User: The target is a DEP domain-containing protein from Euteleosteomorpha: MNKILNKVPSEKLQRGGKVMRNAILSRAPHMIRDRKYHLKTYRQCCVGTELVDWLVQQSTCVHTRSHAVGMWQVLLEEGVLNHVDQELGFQDKYLFYRFLDDEEEHTPLPSEEEKRESEEELPETILFLAQMGPDALLCMILRKPPGQRTGDDLEIIYDELLHIKALSHLSNTVSLIPPLRHCESYPPL
The starting design is a 67-residue minibinder: PPLPPSQINRLRRALEIAIAMKADLEAELAEADEGSPRRRRSIEARISLFDRLIRLLRAKLEKEANQ

In silico complex, binder last:
Amino acid sequence: MNKILNKVPSEKLQRGGKVMRNAILSRAPHMIRDRKYHLKTYRQCCVGTELVDWLVQQSTCVHTRSHAVGMWQVLLEEGVLNHVDQELGFQDKYLFYRFLDDEEEHTPLPSEEEKRESEEELPETILFLAQMGPDALLCMILRKPPGQRTGDDLEIIYDELLHIKALSHLSNTVSLIPPLRHCESYPPL
Amino acid sequence: PPLPPSQINRLRRALEIAIAMKADLEAELAEADEGSPRRRRSIEARISLFDRLIRLLRAKLEKEANQ
């Protein structure tokens, strides 16, 4: 039943998106605004790099920018966060994303009670996203064609394999796997 | 005693990696020049290592699911 341990109900992820949006509106409201890019105006959106910056600053359990990317990807896969006009995954780049609650032009701002409730729920929300983030990040990396994986992607893959090496009954097999860093540069044979 | 959920999640992710690496190597083998038998044998050896890792990870995950 290991698959069940990694599944969070859709209702909880939908609520998580609202909690994260409300926390941003309370703590860093400038992050959600109209933005112009290449003569287009994109309504009520966020920048990928700013979302990563913000999330890393909110909790010590978010240790790296890549972990934060995975956490935002969990919400994107649920549809509560999306790229403004393309079918793109979440990236730590100058790309525009919009929360589901901002898709409609006249969505009311959260009440003071809703802000308070979201602030109370924020630690648990960050915790369950942090538990899911590594899976979402890895899934994005593995969906890429091998030639399109970056050096950072390969380090993430290698780090995951090293963690199982610490489990003594598996360590011998993991030690026989060549360093994956050379897969990207595997000879132009 | 059963492994913590976090360790089970690490085993699952390692299994997904091993499956993907094996699939990538199988695609590489299918495209390898038949005139390069040393390259083909090197790819086959790496596939075998990932096969062994996949079997071990599946067995461990199955054991944990039965606890």
How does it sit?

Advisor: Mostly on its first helix. Binder I17 lies against target L138, I157, E160 and L161, with A14 on I164, L11 on L167 and A20 on L142. Around this largely hydrophobic strip, binder R13 forms salt bridges with target D135 and E160, R12 with D135, and D24 with R149, while R10 hydrogen-bonds to H163. From the second helix, L56 and K60 reach target T173 and H169. Every structure and change in binding here is predicted, not measured.

User: What does F50Y do?

Advisor: It outperforms the starting design in silico. On the second helix, F50 has no lasting contact with the target, whereas Y50 rests against target I177. Binder L11 also picks up target I164. Tyrosine keeps the ring and adds a hydroxyl, which may suit a partly exposed spot. This variant becomes the parent, on which further substitutions are made.

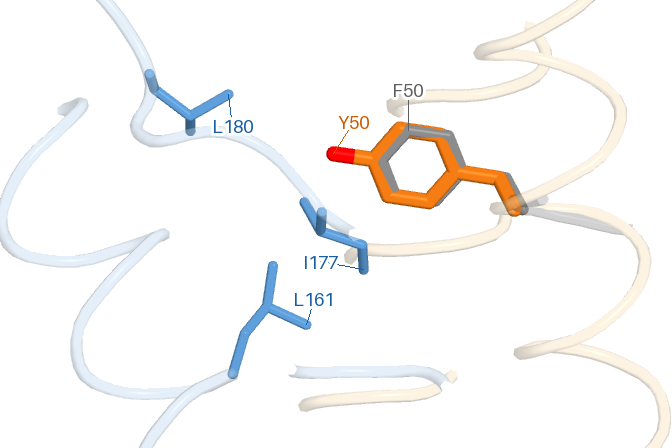
F50Y, with the old side chain in gray, the new one in orange, and target L161, I177 and L180 in blue. In every panel, a dashed line is a polar contact in that particular model; a bond that most other predictions lack is treated as absent in the text.

User: And L11K+R13L+A14M+E16Y?

Advisor: That scores below the parent. M14 reaches further into the target's hydrophobic patch, at L138 and L161, and Y16 settles on L142. But L13 cannot keep the salt bridges to target D135 and E160, and K11 only grazes the target where leucine sat against I164 and L167. The binder moves, and its R10 lets go of target H163. The lost polar anchors plausibly outweigh the added packing.

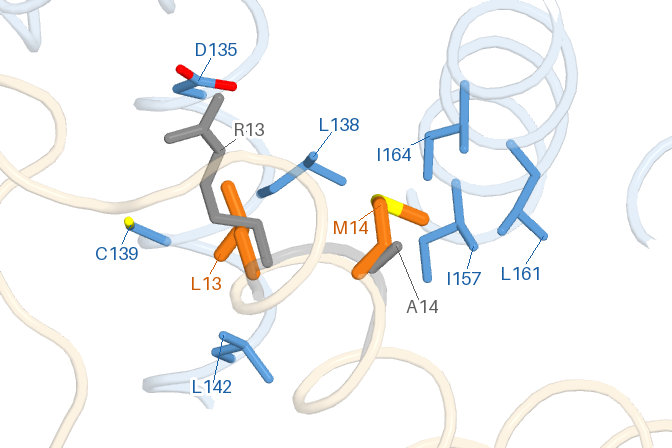
R13L and A14M, the old binder laid onto the new pose, with target D135, L138, L161 and I164.

User: What about R12K alone?

Advisor: Computed binding goes down. In this parent, R12 no longer holds its starting salt bridge to target D135, and K12 finds no stable partner either, so the contacts don't explain the drop. The arginine stays.

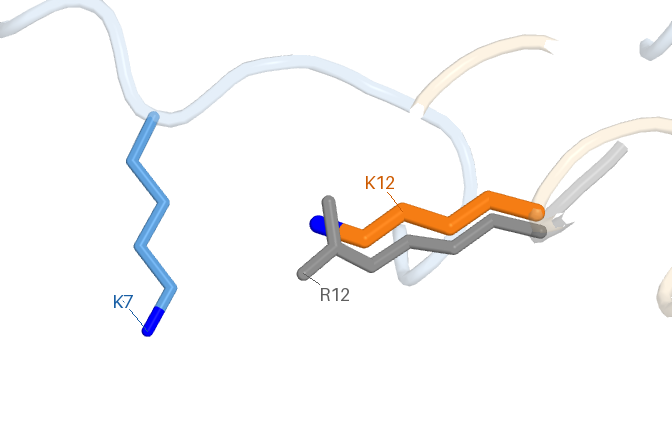
R12K beside target K7.

User: How does I17W+E28M+L49Y+Y50F fare?

Advisor: It is predicted to bind far worse, and cannot be placed reliably on the target. I17 fits among target L138, I157, E160 and L161, where tryptophan may simply be too large. That is only a suspicion, since the variant also reverses F50Y and changes L49, which rests on target L176, and E28, which skims Y186.

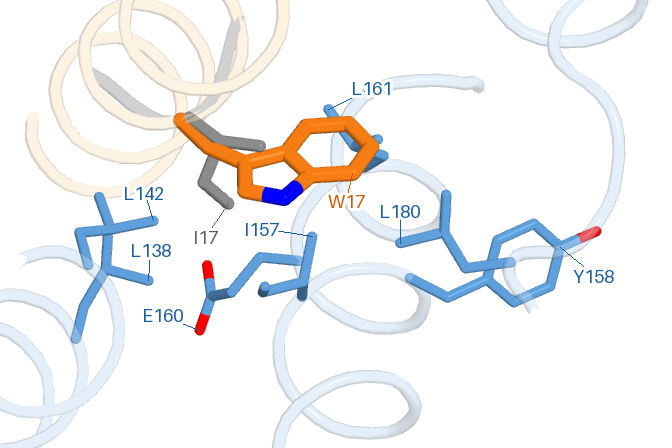
I17W, laid onto the parent's pose, among target L138, I157, E160 and L161.

User: What happens with E16L?

Advisor: It is predicted to strengthen binding. The glutamate only brushes target L142, while leucine nestles against L142 and the target's N-terminal M1 and L5. The binder resettles, with its R12 now lying against target I4 and hydrogen-bonding to N6. Replacing a charge with a hydrophobic side chain seems to draw that N-terminal segment into the interface. E16L is carried forward.

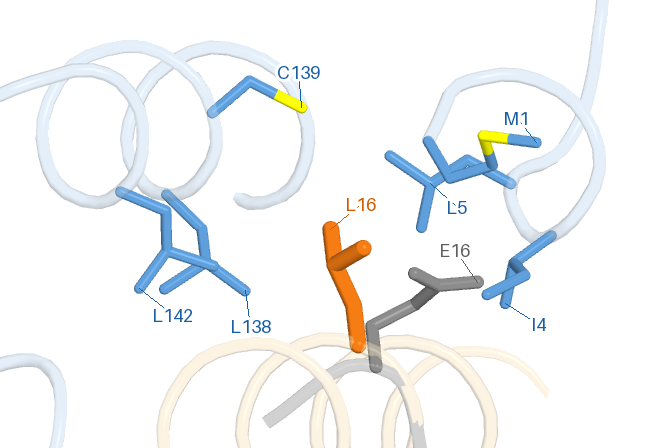
E16L with target M1, I4, L5 and L142.

User: And R12K on this parent?

Advisor: It scores level with the parent. Lysine keeps the contact with target I4 and the hydrogen bond to N6, losing only L5. In this arrangement, either long, basic side chain appears to serve. The parent is unchanged.

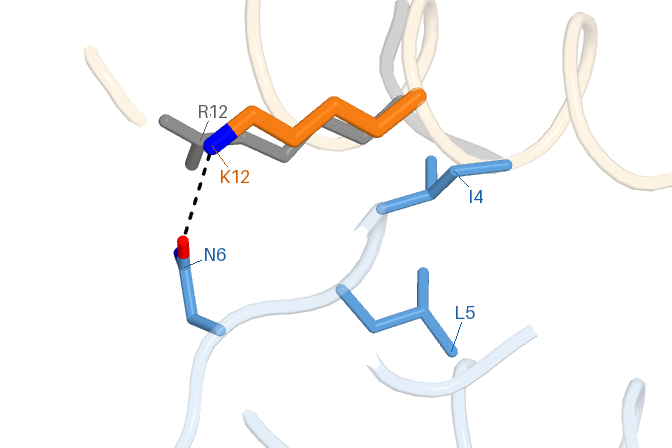
R12K with target I4, L5 and N6.

User: What does R13K+A20I+L49R+Y50H give?

Advisor: Computed binding falls sharply, and no dependable pose emerges. Lysine keeps the charge of R13 but lacks its broad guanidinium group, so it may not bridge target D135 and E160 together. Isoleucine might crowd target L142, and R49 puts a charge where leucine meets L176. Y50, by now only brushing target L180, changes too, so no single cause stands out.

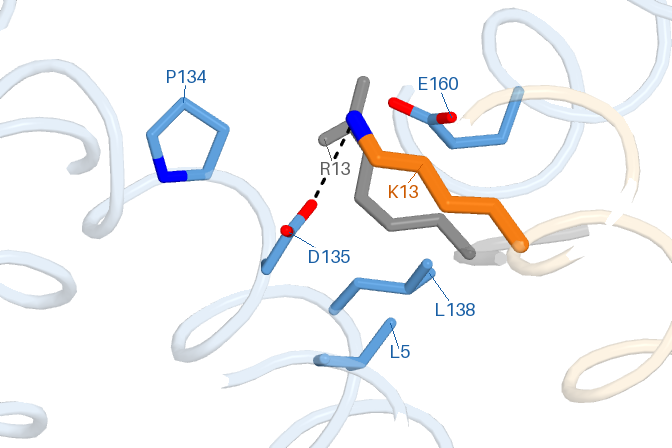
R13K with target P134, D135, L138 and E160.

User: How about N9Y+I19W+R46Y+L49W?

Advisor: It underperforms the parent in silico. Y46 gains target P179, and W49 trades L176 for V174, P178 and P179. On the first helix, Y9 still touches target N6 but loses the asparagine's hydrogen bond, and W19 gives up a faint contact with target I4. Large rings add contacts along the target's C-terminal loop, evidently without benefiting the variant as a whole.

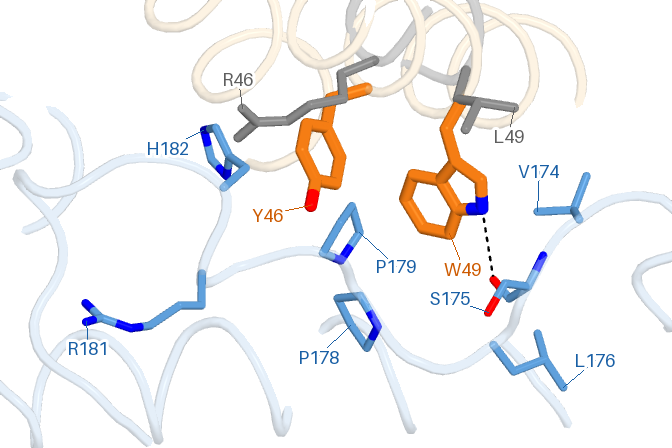
L49W and R46Y with target V174, L176, P178 and P179.

User: And R10Q+L11D+R46Q+Y50N?

Advisor: This scores far below the parent, with no trustworthy placement. The variant replaces R10, which hydrogen-bonds to target H163, and sets a negative charge beside hydrophobic I164. Either could be costly. R46 and Y50 have little direct contact in the parent, but their share cannot be separated out.

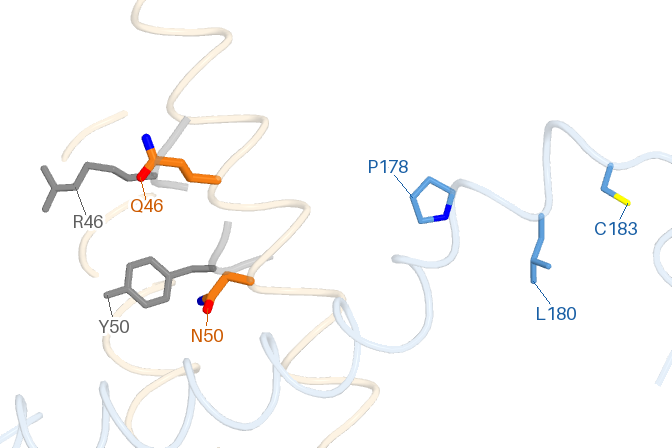
R46Q and Y50N near target P178, L180 and C183.

User: What about L11Q+R12E+R13L+L49F?

Advisor: It is predicted to weaken binding greatly. E12 loses target I4, L5 and N6, Q11 drops a slight contact with I164, and L13 still touches L138 and E160 but forms no salt bridges. The binder shifts, parting its R10 from target H163 and its L16 from target L5. F49 spreads across target L167, L170, L176 and I177, which apparently cannot make up for the damage along the first helix.

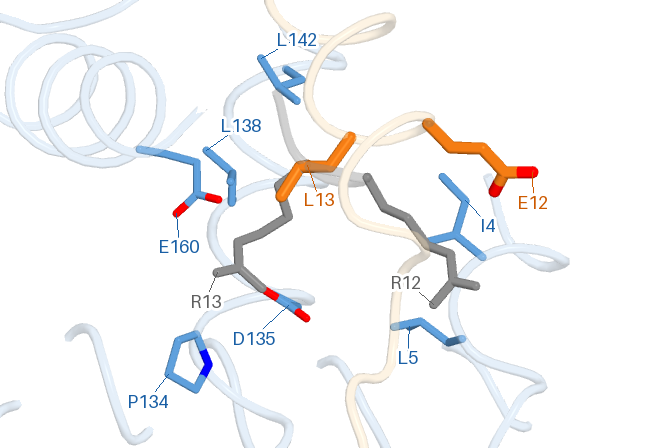
R13L and R12E with target I4, L5, N6, D135 and E160.

User: What does L49Y do by itself?

Advisor: Computed binding stays about the same. Leucine rests on target L176, whereas tyrosine only skims I177, and binder L56 loses target T173. Those contacts seem to matter little, and the substitution is not kept.

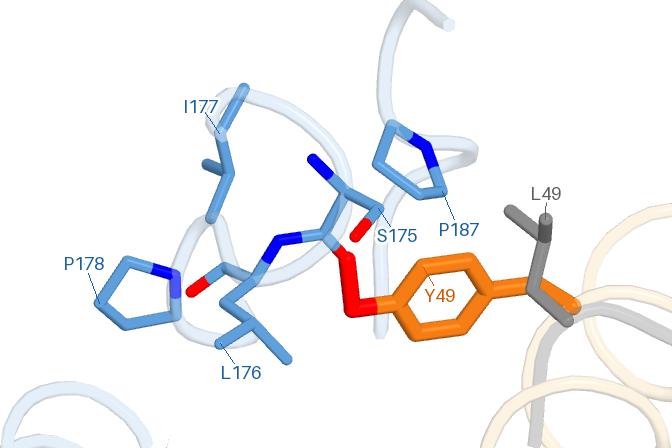
L49Y with target L176, I177 and P178.

User: And R12M+A14Y+L49I+R52L?

Advisor: It underperforms badly in silico, leaving the binder's position unresolved. A14 faces target I164 at close range, so tyrosine may not fit. Methionine cannot replace the side-chain hydrogen bonding of R12 at target N6. The second-helix substitutions alter residues that meet target L176 and T173, and may contribute as well.

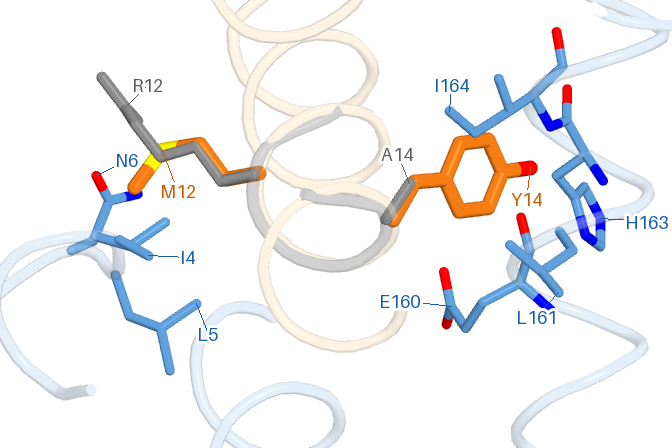
A14Y and R12M, laid onto the parent's pose, with target I4, N6, H163 and I164.

User: How does R12K+L25Y+L49Y+I54A do?

Advisor: It scores above the parent and replaces it. K12 keeps target I4 and the hydrogen bond to N6. Y49 leaves target L176 to sit against I177 and P179, Y25 makes a new, glancing contact with S185, and position 54 stays clear of the target. R12K and L49Y are each neutral alone on the same parent, so the gain presumably comes from L25Y, I54A or the combination.

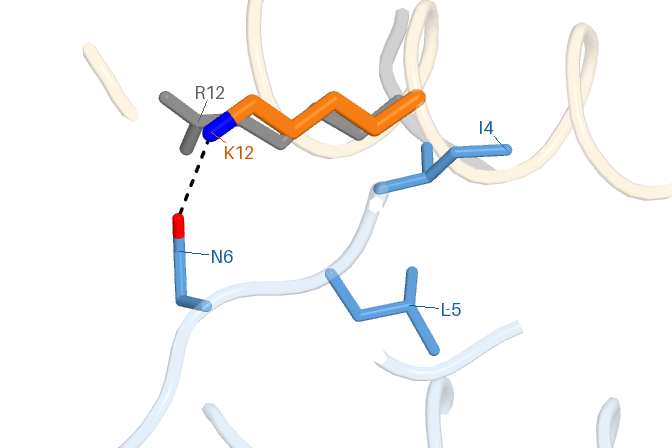
R12K in this variant, with target I4, L5 and N6.

User: What about R13K+E28D+Y50E+L53K?

Advisor: It is predicted to bind much worse, and no convincing complex forms. Again the arginine bridging target D135 and E160 is replaced. Y50 and L53 both lie at the edge of target L161, so charges there may be unwelcome, and K53 could also disturb the packing between the binder's helices. E28 has no lasting target contact to lose.

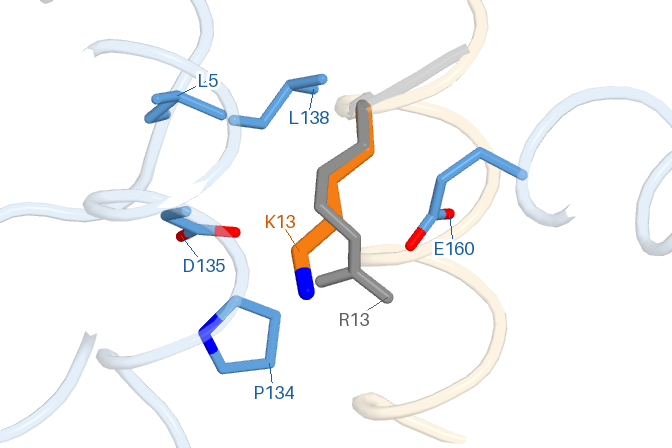
R13K, laid onto the parent's pose, with target P134, D135, L138 and E160.

User: And K12N+L16V+A20M+L53M?

Advisor: Computed binding goes down steeply. V16 touches target I4 instead of M1, L5 and L142, and N12 loses I4 and the hydrogen bond to N6, merely grazing L5. As the binder shifts, its N9 and L15 also release target N6 and I4. M20 adds target M1 and M53 sits more firmly on L161, but the shorter side chains at 12 and 16 probably loosen the hold on the target's N-terminus.

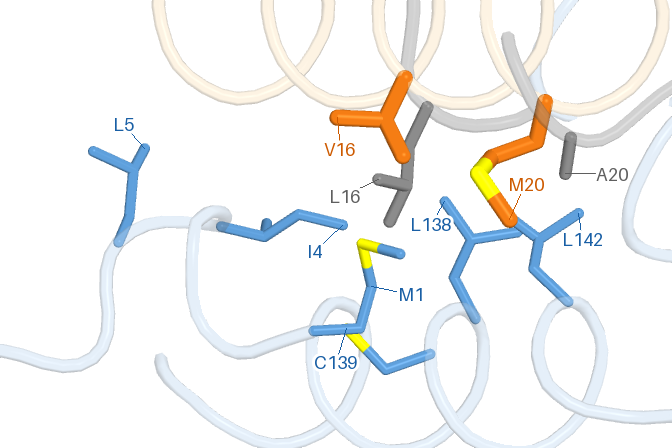
L16V and A20M with target M1, I4, L5 and L142.

User: What does N9R do?

Advisor: It is predicted to leave binding essentially unchanged. The hydrogen bond to target N6 gives way to light contacts with N6 and Q131, while binder L53 gains target I164. That hydrogen bond looks dispensable by itself. The parent keeps N9.

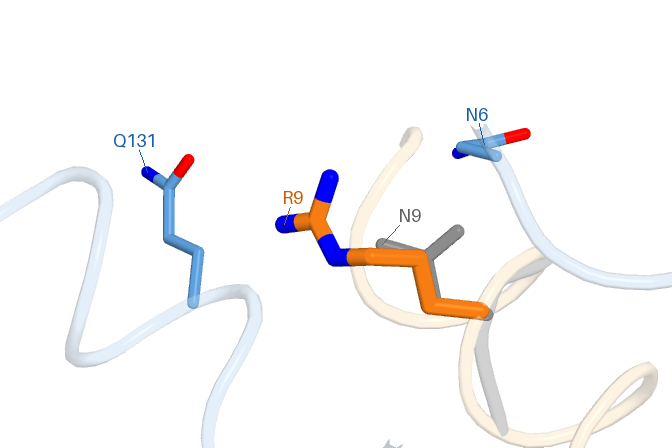
N9R with target N6 and Q131.

User: Which design comes out best overall?

Advisor: The one carrying R12K+E16L+L25Y+L49Y+F50Y+I54A. It is predicted to bind far better than the starting design, with a confidently modelled interface.
Its sequence is: PPLPPSQINRLKRALLIAIAMKADYEAELAEADEGSPRRRRSIEARISYYDRLARLLRAKLEKEANQ

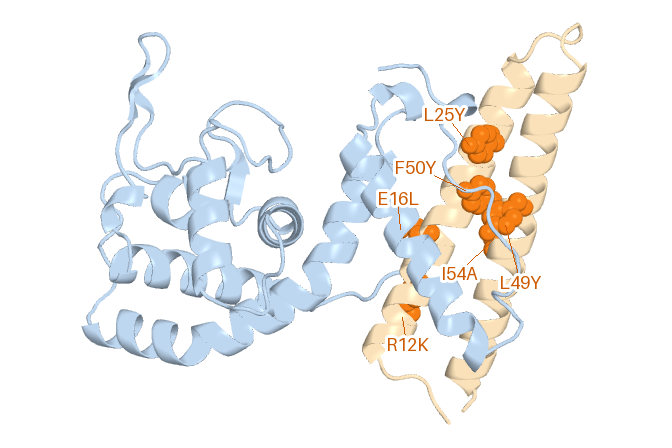
The final complex, with the target in pale blue, the binder in pale orange and the side chains that differ from the start as orange spheres.

User: So what does this target want from a binder?

Advisor: The predictions favor a first helix with a hydrophobic strip flanked by polar anchors. Binder I17 fills the patch at target L138, I157 and L161, with small A14 and A20 against I164 and L142. R13 bridges target D135 and E160, R10 engages E160 and H163, and D24, never varied, pairs with R149. Every variant that replaces R10 or R13, or enlarges position 14, 17 or 20, scores lower, though always with other substitutions present.

They also favor holding the target's N-terminus, with leucine at binder position 16 against target M1, L5 and L142, and lysine or arginine at 12 reaching I4 and N6. On the second helix, tyrosine is preferred to phenylalanine at 50, although its contacts vary, and position 49 accepts leucine or tyrosine against the loop around target I177.

What they suggest avoiding is charge at binder positions 11, 16, 50 and 53, extra bulk in the central strip, and giving up the arginine anchors for more hydrophobic contact.